User: An arginine stands on a helix near the middle of my target, a SnoaL-like domain-containing protein from Myxococcota. What does the surface around it want from a 66-residue minibinder?

Target: MTTDPKSIALAYIDACGRKDLDAVAPLLAQDMRFVGPGNTLTGSKPYLAVLRRLGPVWERSDVKKVFTDGADVCVIYDFVTPTAGSVPIVEWLRVAGGRIVSVTLFFDRVAFKPASDELARRAGS

Starting binder: SFGELTPKEEEILREMLKYVEEVAREVREDPDLKGYSKETLEQPIDIVNEFIDMVYAMFVMKNRMQ

Backbone model:
């Protein structure tokens, strides 16, 4: 088992892209933290429950650039959906003890509103 | 202003919204998650909604740039 932060982060990104959650699970610290734009989540098991349900909409992640500084790994990639739409994402991972202890996700969502509100509006029209 | 969703993009988002109840059930029934506080068990639901909103934003940004 490697402890190199870059190798662990890339194995995680690759396993997620393959939707192989059995390969993802050992790369996560049990008390890891996920930080999204407006919410956080603690714990690898709750996080895996999320990943299991979101995998079908995630066709692939096309990695563009990786920066590393010790325990920190920053991955710039295009998130690709089944409809051929893609958007650049920056994902900041921190690795300790050979496991990912935090994942922070960044993307541009200027003038954003909840998808559920928009979909309800469309159904009502 | 935002770009308009295509019918396929709308379908994808509606499928993802069905996962909110599924995640809630999975978290409630997972024996490895017994003992966590109510607030902690709500986090996965919040994150699923945030991922849905992220995908929505990605579709809007993509369509706006075309």
């Amino acid at each position: 088992m490697t402890t190199d932060p870059k190798s662990i982060a890339l194995a995680y990104i690759d396993a997620c892209g393959r939707k192989d959650l059995d390969a993802v699970a050992p790369l996560l610290a049990q008390d890891m933290r996920f930080v999204g734009p407006g919410n956080t989540l603690t714990g690898s098991k709750p996080y895996l429950a999320v990943l299991r349900r979101l995998g079908p909409v995630w066709e692939r992640s096309d990695v563009k650039k990786v920066f590393t500084d010790g325990a920190d790994v920053c991955v710039i990639y295009d998130f690709v959906t089944p409809t051929a739409g893609s958007v650049p994402i920056v994902e900041w991972l921190r690795v300790a003890g050979g496991r990912i202890v935090s994942v922070t996700l960044f993307f541009d969502r200027v003038a954003f509103k909840p998808a559920s509100d928009e979909l309800a509006r469309r159904a009502g029209s | 202003s935002f770009g308009e969703l295509t019918p396929k993009e709308e379908e994808i988002l509606r499928e993802m919204l069905k996962y909110v109840e599924e995640v809630a059930r999975e978290v409630r029934e997972d024996p490895d998650l017994k003992g966590y506080s109510k607030e902690t068990l709500e986090q996965p639901i919040d994150i699923v909604n945030e991922f849905i909103d992220m995908v929505y934003a990605m579709f809007v940004m993509k369509n706006r740039m075309q």

Advisor: Every structure here is computed, and every verdict on binding comes from a predicted interface, with nothing measured. Each variant is compared with the parent, meaning the best design so far.

User: Briefly, how is K8W, in the binder's first helix, predicted to change binding?

Advisor: K8 has no assignable partners, because the starting binder cannot be placed reliably on the target. The substitution erodes predicted binding, so the start remains the parent. Placement is also uncertain with tryptophan, leaving no contacts to explain the decline.

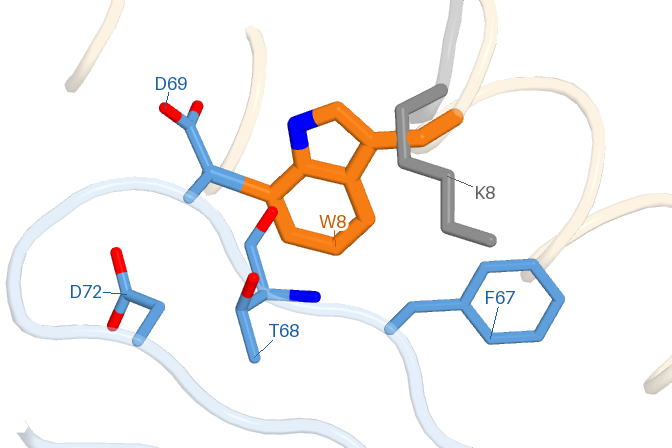
K8W near target F67, T68, D69 and D72, with the old binder laid onto the new pose, the old side chain gray, the new one orange and target residues blue. Throughout, dashed lines are the polar contacts of just the one model drawn; only those that persist from model to model count as bonds in the text.

User: Is complex formation predicted to be favoured or disfavoured by L41I, in the binder's second helix?

Advisor: Binder L41 likewise has no dependable contacts. Formation is strongly favoured in the prediction, and this variant becomes the parent. I41 makes no consistent contact with the target, so the effect may be indirect: a side chain that branches nearer the backbone could change how the binder's helices fit together.

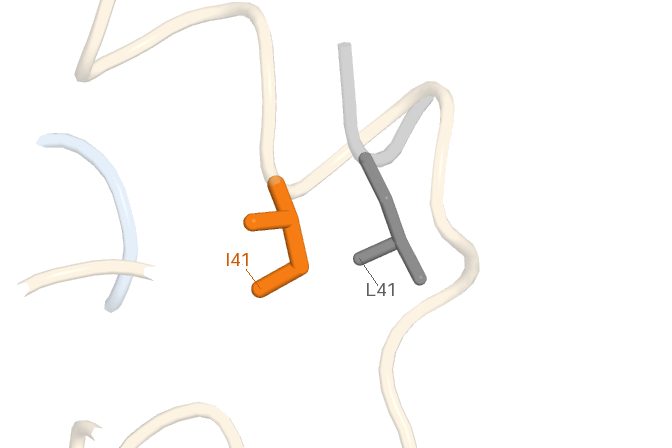
L41I in the binder, with no target residue close enough to draw.

User: Imagine the parent with only E26M+M61D changed. How would its predicted affinity compare?

Advisor: E26, in the first helix, forms a salt bridge with target R53, the arginine you mention, while M61 in the second rests on target F112. Predicted affinity is much lower, and the parent stays. The variant has no reliable docking position. Losing a charge pair or putting a carboxylate against an aromatic ring could each be responsible.

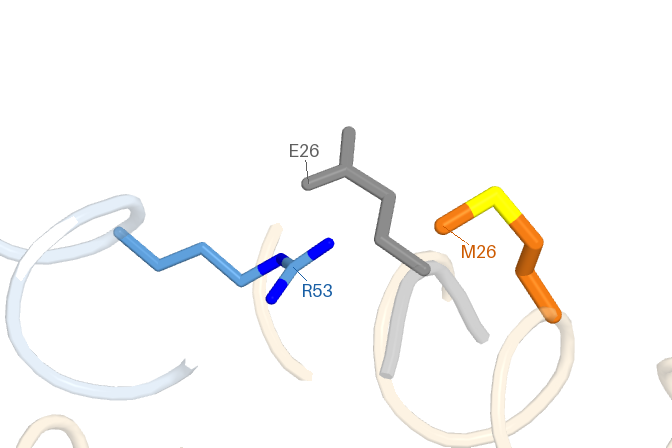
E26M beside target R53, with the variant laid onto the parent's pose.

User: Does E26F+D30T sacrifice predicted binding strength?

Advisor: Binder E26 and D30, in the loop between the helices, both pair with target R53. Yes, much of the predicted strength is lost, and the pair is dropped. No trustworthy complex emerges. Both variants lacking E26 fare badly, which suggests that R53 wants acidic partners, though neither isolates that position.

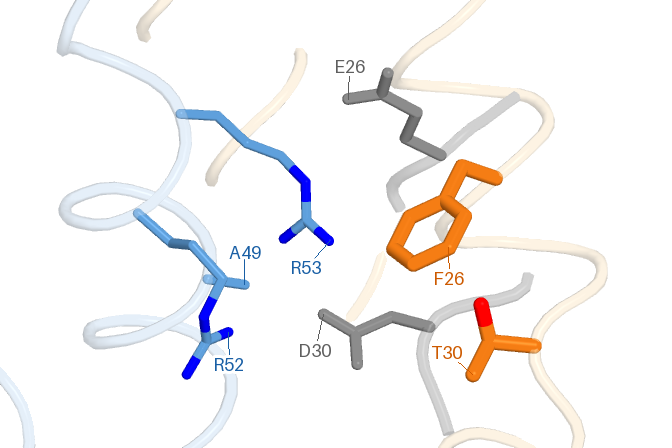
E26F+D30T near target A49, R52 and R53, overlaid on the parent's pose.

User: What does D46I+M58Y, in the second helix, do to modelled binding?

Advisor: D46 only grazes target N39, whereas M58 nestles among target T81, A84, S86 and F112. The pair sharply erodes modelled binding and is not kept. The binder's placement becomes uncertain. A rigid tyrosine may not fit where flexible methionine does, but D46I could share the blame.

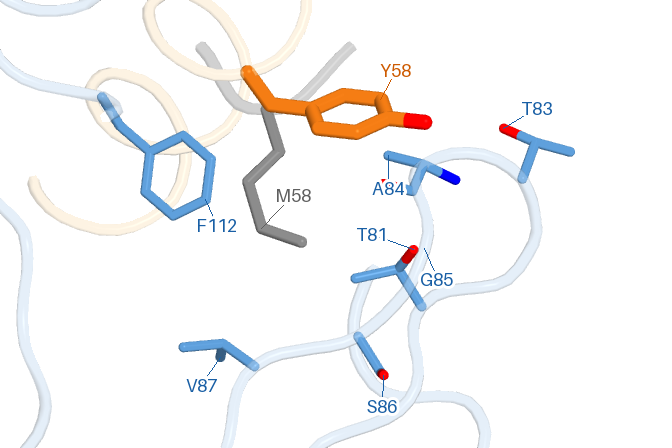
M58Y overlaid on the parent's pose, among target T81, T83, A84, G85, S86, V87 and F112.

User: Do the predictions favour or disfavour the complex with E50F?

Advisor: E50, in the second helix, hydrogen-bonds to target N39 and the backbone of G38, and forms a salt bridge with R109. Predicted formation is essentially unaffected, so E50 stays. The phenylalanine lies against target F107 and R109, while binder E10 loses its salt bridge to target R122. Ring packing may make up for the lost polar bonds.

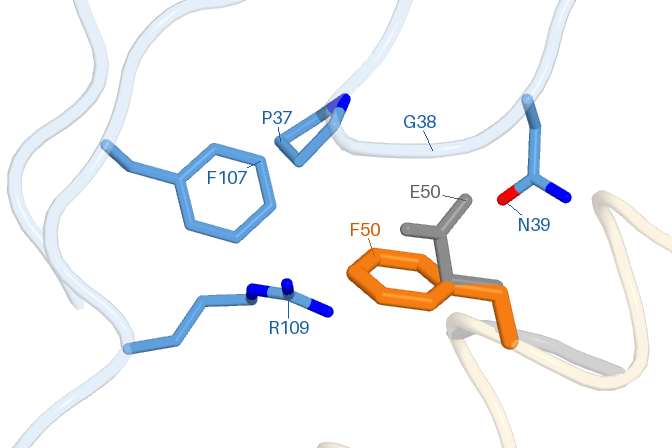
E50F with target P37, G38, N39, F107 and R109.

User: Suppose only I47V+Y56A differs, both in the second helix. How does computed affinity compare?

Advisor: I47 sits against target F34, N39, L41 and V50, and Y56 just brushes target L119. Computed affinity is comparable, and the parent is retained. The smaller V47 keeps F34 and V50, A56 has no lasting contact, and binder I52 picks up target V57, perhaps offsetting the trimmed surface.

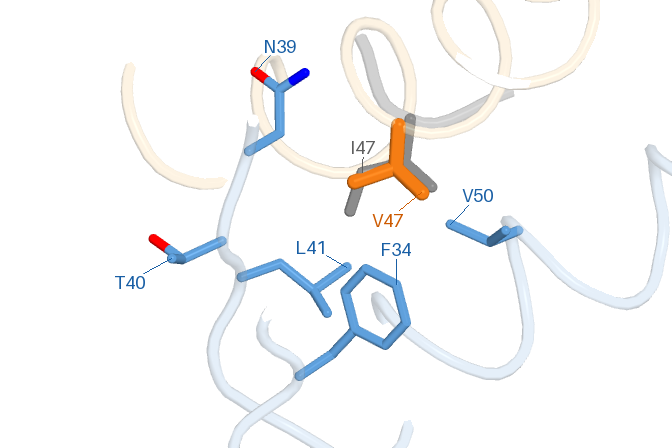
I47V with target F34, N39, T40, L41 and V50.

User: Does E4D cost any predicted strength?

Advisor: E4, in the binder's opening loop, makes only glancing contact with target R122. No, predicted strength is preserved, though the substitution is not adopted. Aspartate skims R122 in the same way, so the length of this acid seems unimportant.

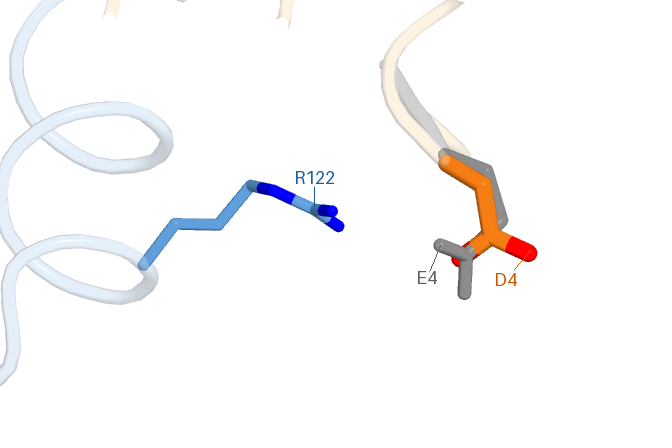
E4D beside target R122.

User: How should P44W change binding?

Advisor: P44, early in the second helix, lies against target L41 and P46. Predicted binding is severely weakened, so the proline stays. The variant has no dependable position on the target, possibly because the bulky indole cannot fit where the two helices approach.

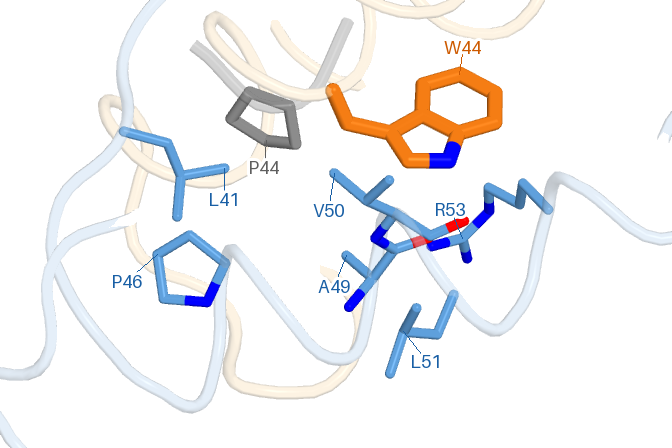
P44W laid onto the parent's pose, near target L41, P46, A49, V50, L51 and R53.

User: Is the modelled complex favoured or disfavoured by L17K+D53E?

Advisor: L17, in the first helix, touches target A123, while binder D53, in the second, has no regular partner. The modelled complex is favoured, and this variant is the new parent. K17 still meets A123, and E53 reaches target A120. Binder F2 and M16 gain contact with target L119, and binder L13 with A123. Meanwhile binder E10 loses its bridge to target R122, Y36 its contact with target K45, and E50 its bond to target G38. The binder may sit better along the target's terminal helix, but this comparison cannot credit either substitution alone.

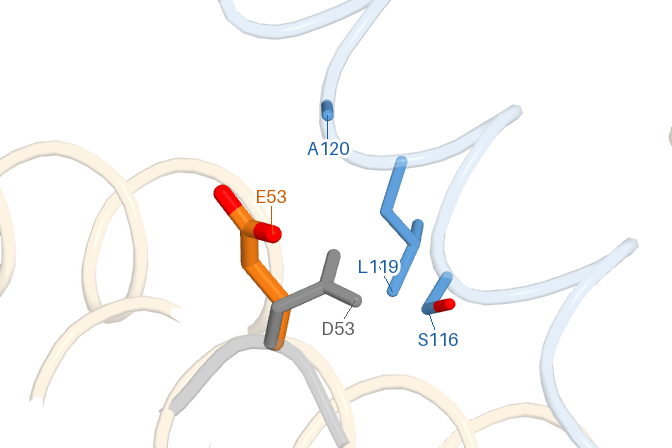
D53E with target S116, L119 and A120.

User: Picture this parent with just Y19F. Where does its expected affinity fall?

Advisor: Y19, in the first helix, hydrogen-bonds to the backbone of target R53 and covers P56 and V57. Expected affinity is roughly unchanged, and tyrosine stays. Phenylalanine keeps both packing contacts without the hydrogen bond, suggesting that the hydroxyl is dispensable.

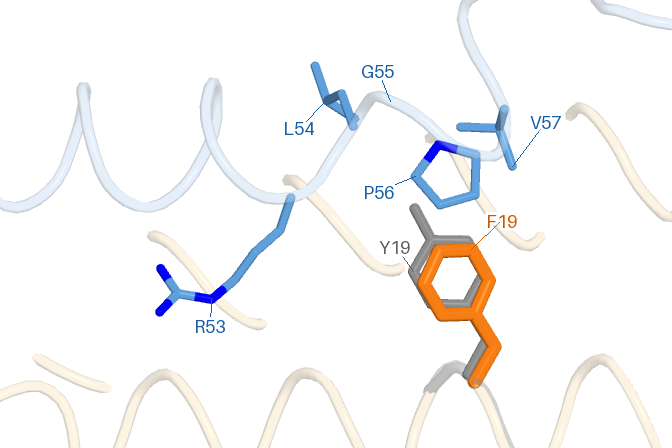
Y19F with target R53, L54, G55, P56 and V57.

User: Is computed strength sacrificed by L13I?

Advisor: L13, also in the first helix, leans on target L119, R122 and A123. No, computed strength holds, and the parent is unchanged. Isoleucine meets the same residues, so either hydrophobic shape appears to serve. Elsewhere, binder M58 gains target T81 and binder K62 lets go of target A84.

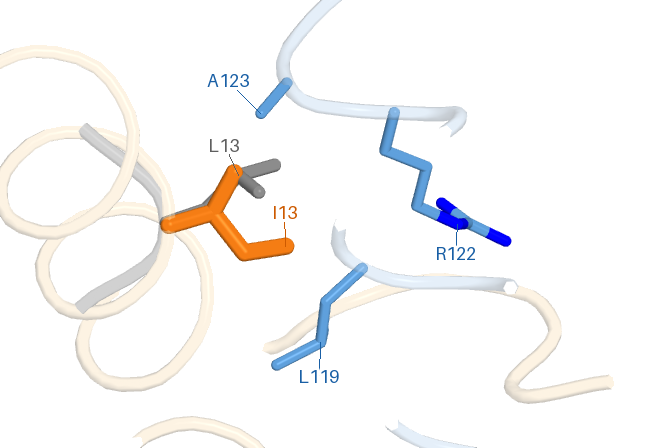
L13I with target L119, R122 and A123.

User: How does Y36F alter predicted binding?

Advisor: Y36, in the loop between the helices, rests on target P46. The substitution greatly erodes predicted binding and is discarded. F36 still touches P46, but the binder shifts, and its opening loop loses contacts: F2 with target L119, and G3 and L5 with target R122. The hydroxyl may help hold the binder's shape or orientation, although the local contacts do not show how.

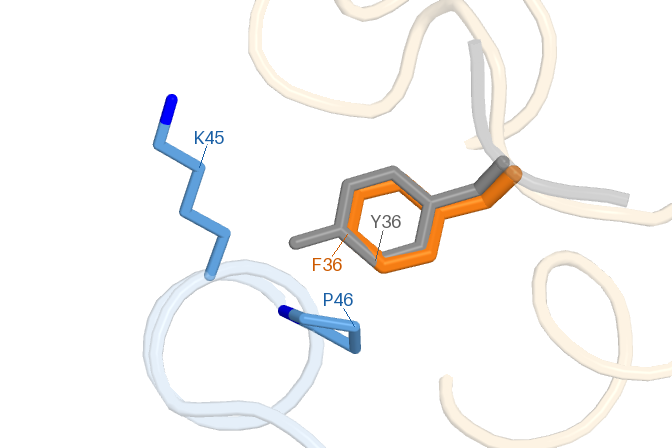
Y36F with target K45 and P46.

User: Would Y19V+Q43F favour or disfavour the predicted complex?

Advisor: Binder Y19 engages target R53, P56 and V57, while Q43, in the second helix, touches target L41 and hydrogen-bonds to the backbone of T42. The predicted complex is heavily disfavoured, so the parent stands. V19 reaches only P56, and F43 lies on target N39, T40 and L41 without that hydrogen bond. Binder T40, P44 and E50 gain packing, but Y56 leaves target V57, and M58 leaves target A84 and S86. Either the lost ring at 19 or the lost amide at 43 could be responsible.

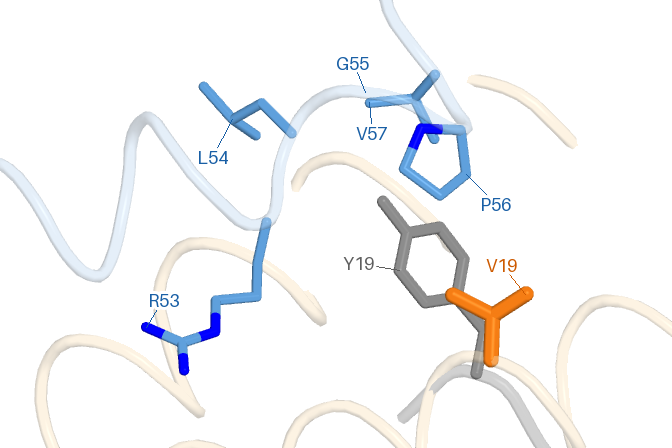
Y19V with target R53, L54, G55, P56 and V57.

User: Take a binder differing from the parent only by P44V. How would its modelled affinity compare?

Advisor: The proline contacts target L41 and P46. Modelled affinity is higher, and P44V is carried forward. Valine keeps both partners and adds target A49 and V50. Nearby, binder L33 trades target K45 for A49, and binder Y36 and T40 gain target K45 and P46, respectively. Binder F2 loses target L119, and Q43 its bond to target T42. A compact hydrophobic side chain probably fills a space too tight for tryptophan.

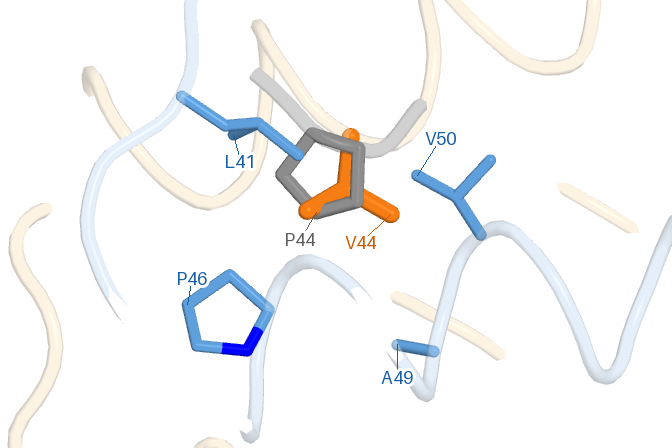
P44V with target L41, P46, A49 and V50.

User: Does going back to aspartate with E53D sacrifice predicted strength?

Advisor: Binder E53 rests against target A120. No, predicted strength is maintained, and the parent keeps E53. Aspartate retains A120 and hydrogen-bonds to target S125. Binder M16 and V20 gain target A123 and S125, respectively, while binder L13 loses target L119. Either acid serves, hinting that L17K mattered more in the earlier pair, although that gain arose before V44 was present.

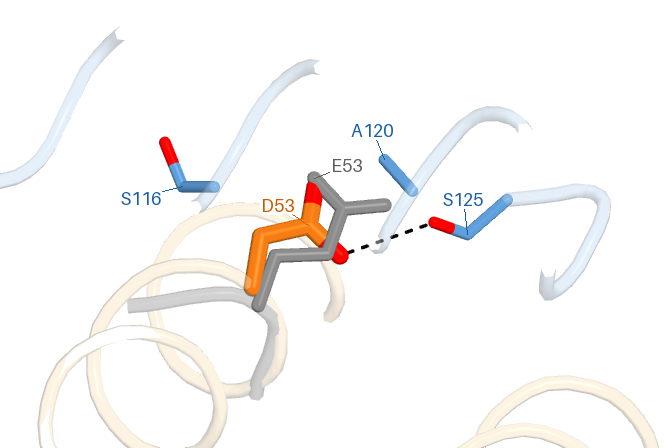
E53D with target S116, A120 and S125.

User: Which design comes out best overall?

Advisor: The one carrying L17K+L41I+P44V+D53E. It has a confidently modelled interface and is predicted to bind far better than the start.

Its sequence: SFGELTPKEEEILREMKKYVEEVAREVREDPDLKGYSKETIEQVIDIVNEFIEMVYAMFVMKNRMQ

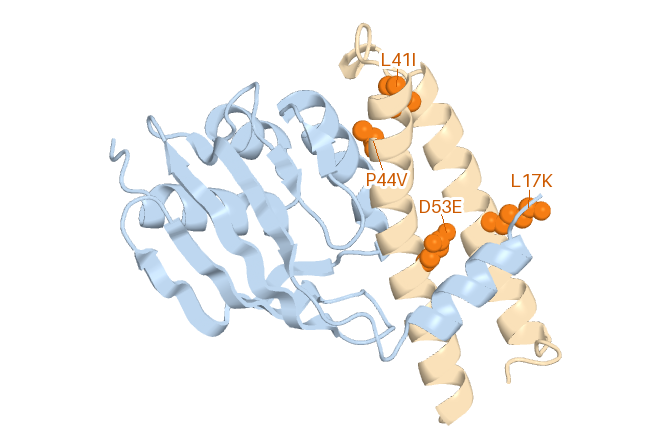
The whole final complex, with the target pale blue, the binder pale orange and side chains that differ from the start as orange spheres.

User: So what does this target want from a binder?

Advisor: The predictions favour a hydrophobic face along the binder's second helix. A compact V44 and I47 cover target L41 and V50, F51 and M54 meet target F107, M58 lies along target A84 to V87, and M61 meets target F112. F51 and M54 are supported only by their modelled contacts. Isoleucine is strongly preferred to leucine at binder position 41, despite having no steady partner on the target.

Around target R53, they favour acids at binder positions 26 and 30 and probably an aromatic ring at 19, though the losses there all come from paired substitutions. Binder position 36 wants tyrosine with its hydroxyl. The target's terminal helix is met by the binder's opening loop, leucine or isoleucine at 13, and K17. Binder positions 4 and 53 accept either acid, and 50 tolerates phenylalanine.

The predictions argue against tryptophan at 44 and phenylalanine at 36 and, less certainly, against tyrosine at 58, a negative charge at 61, or removing the acids that face target R53.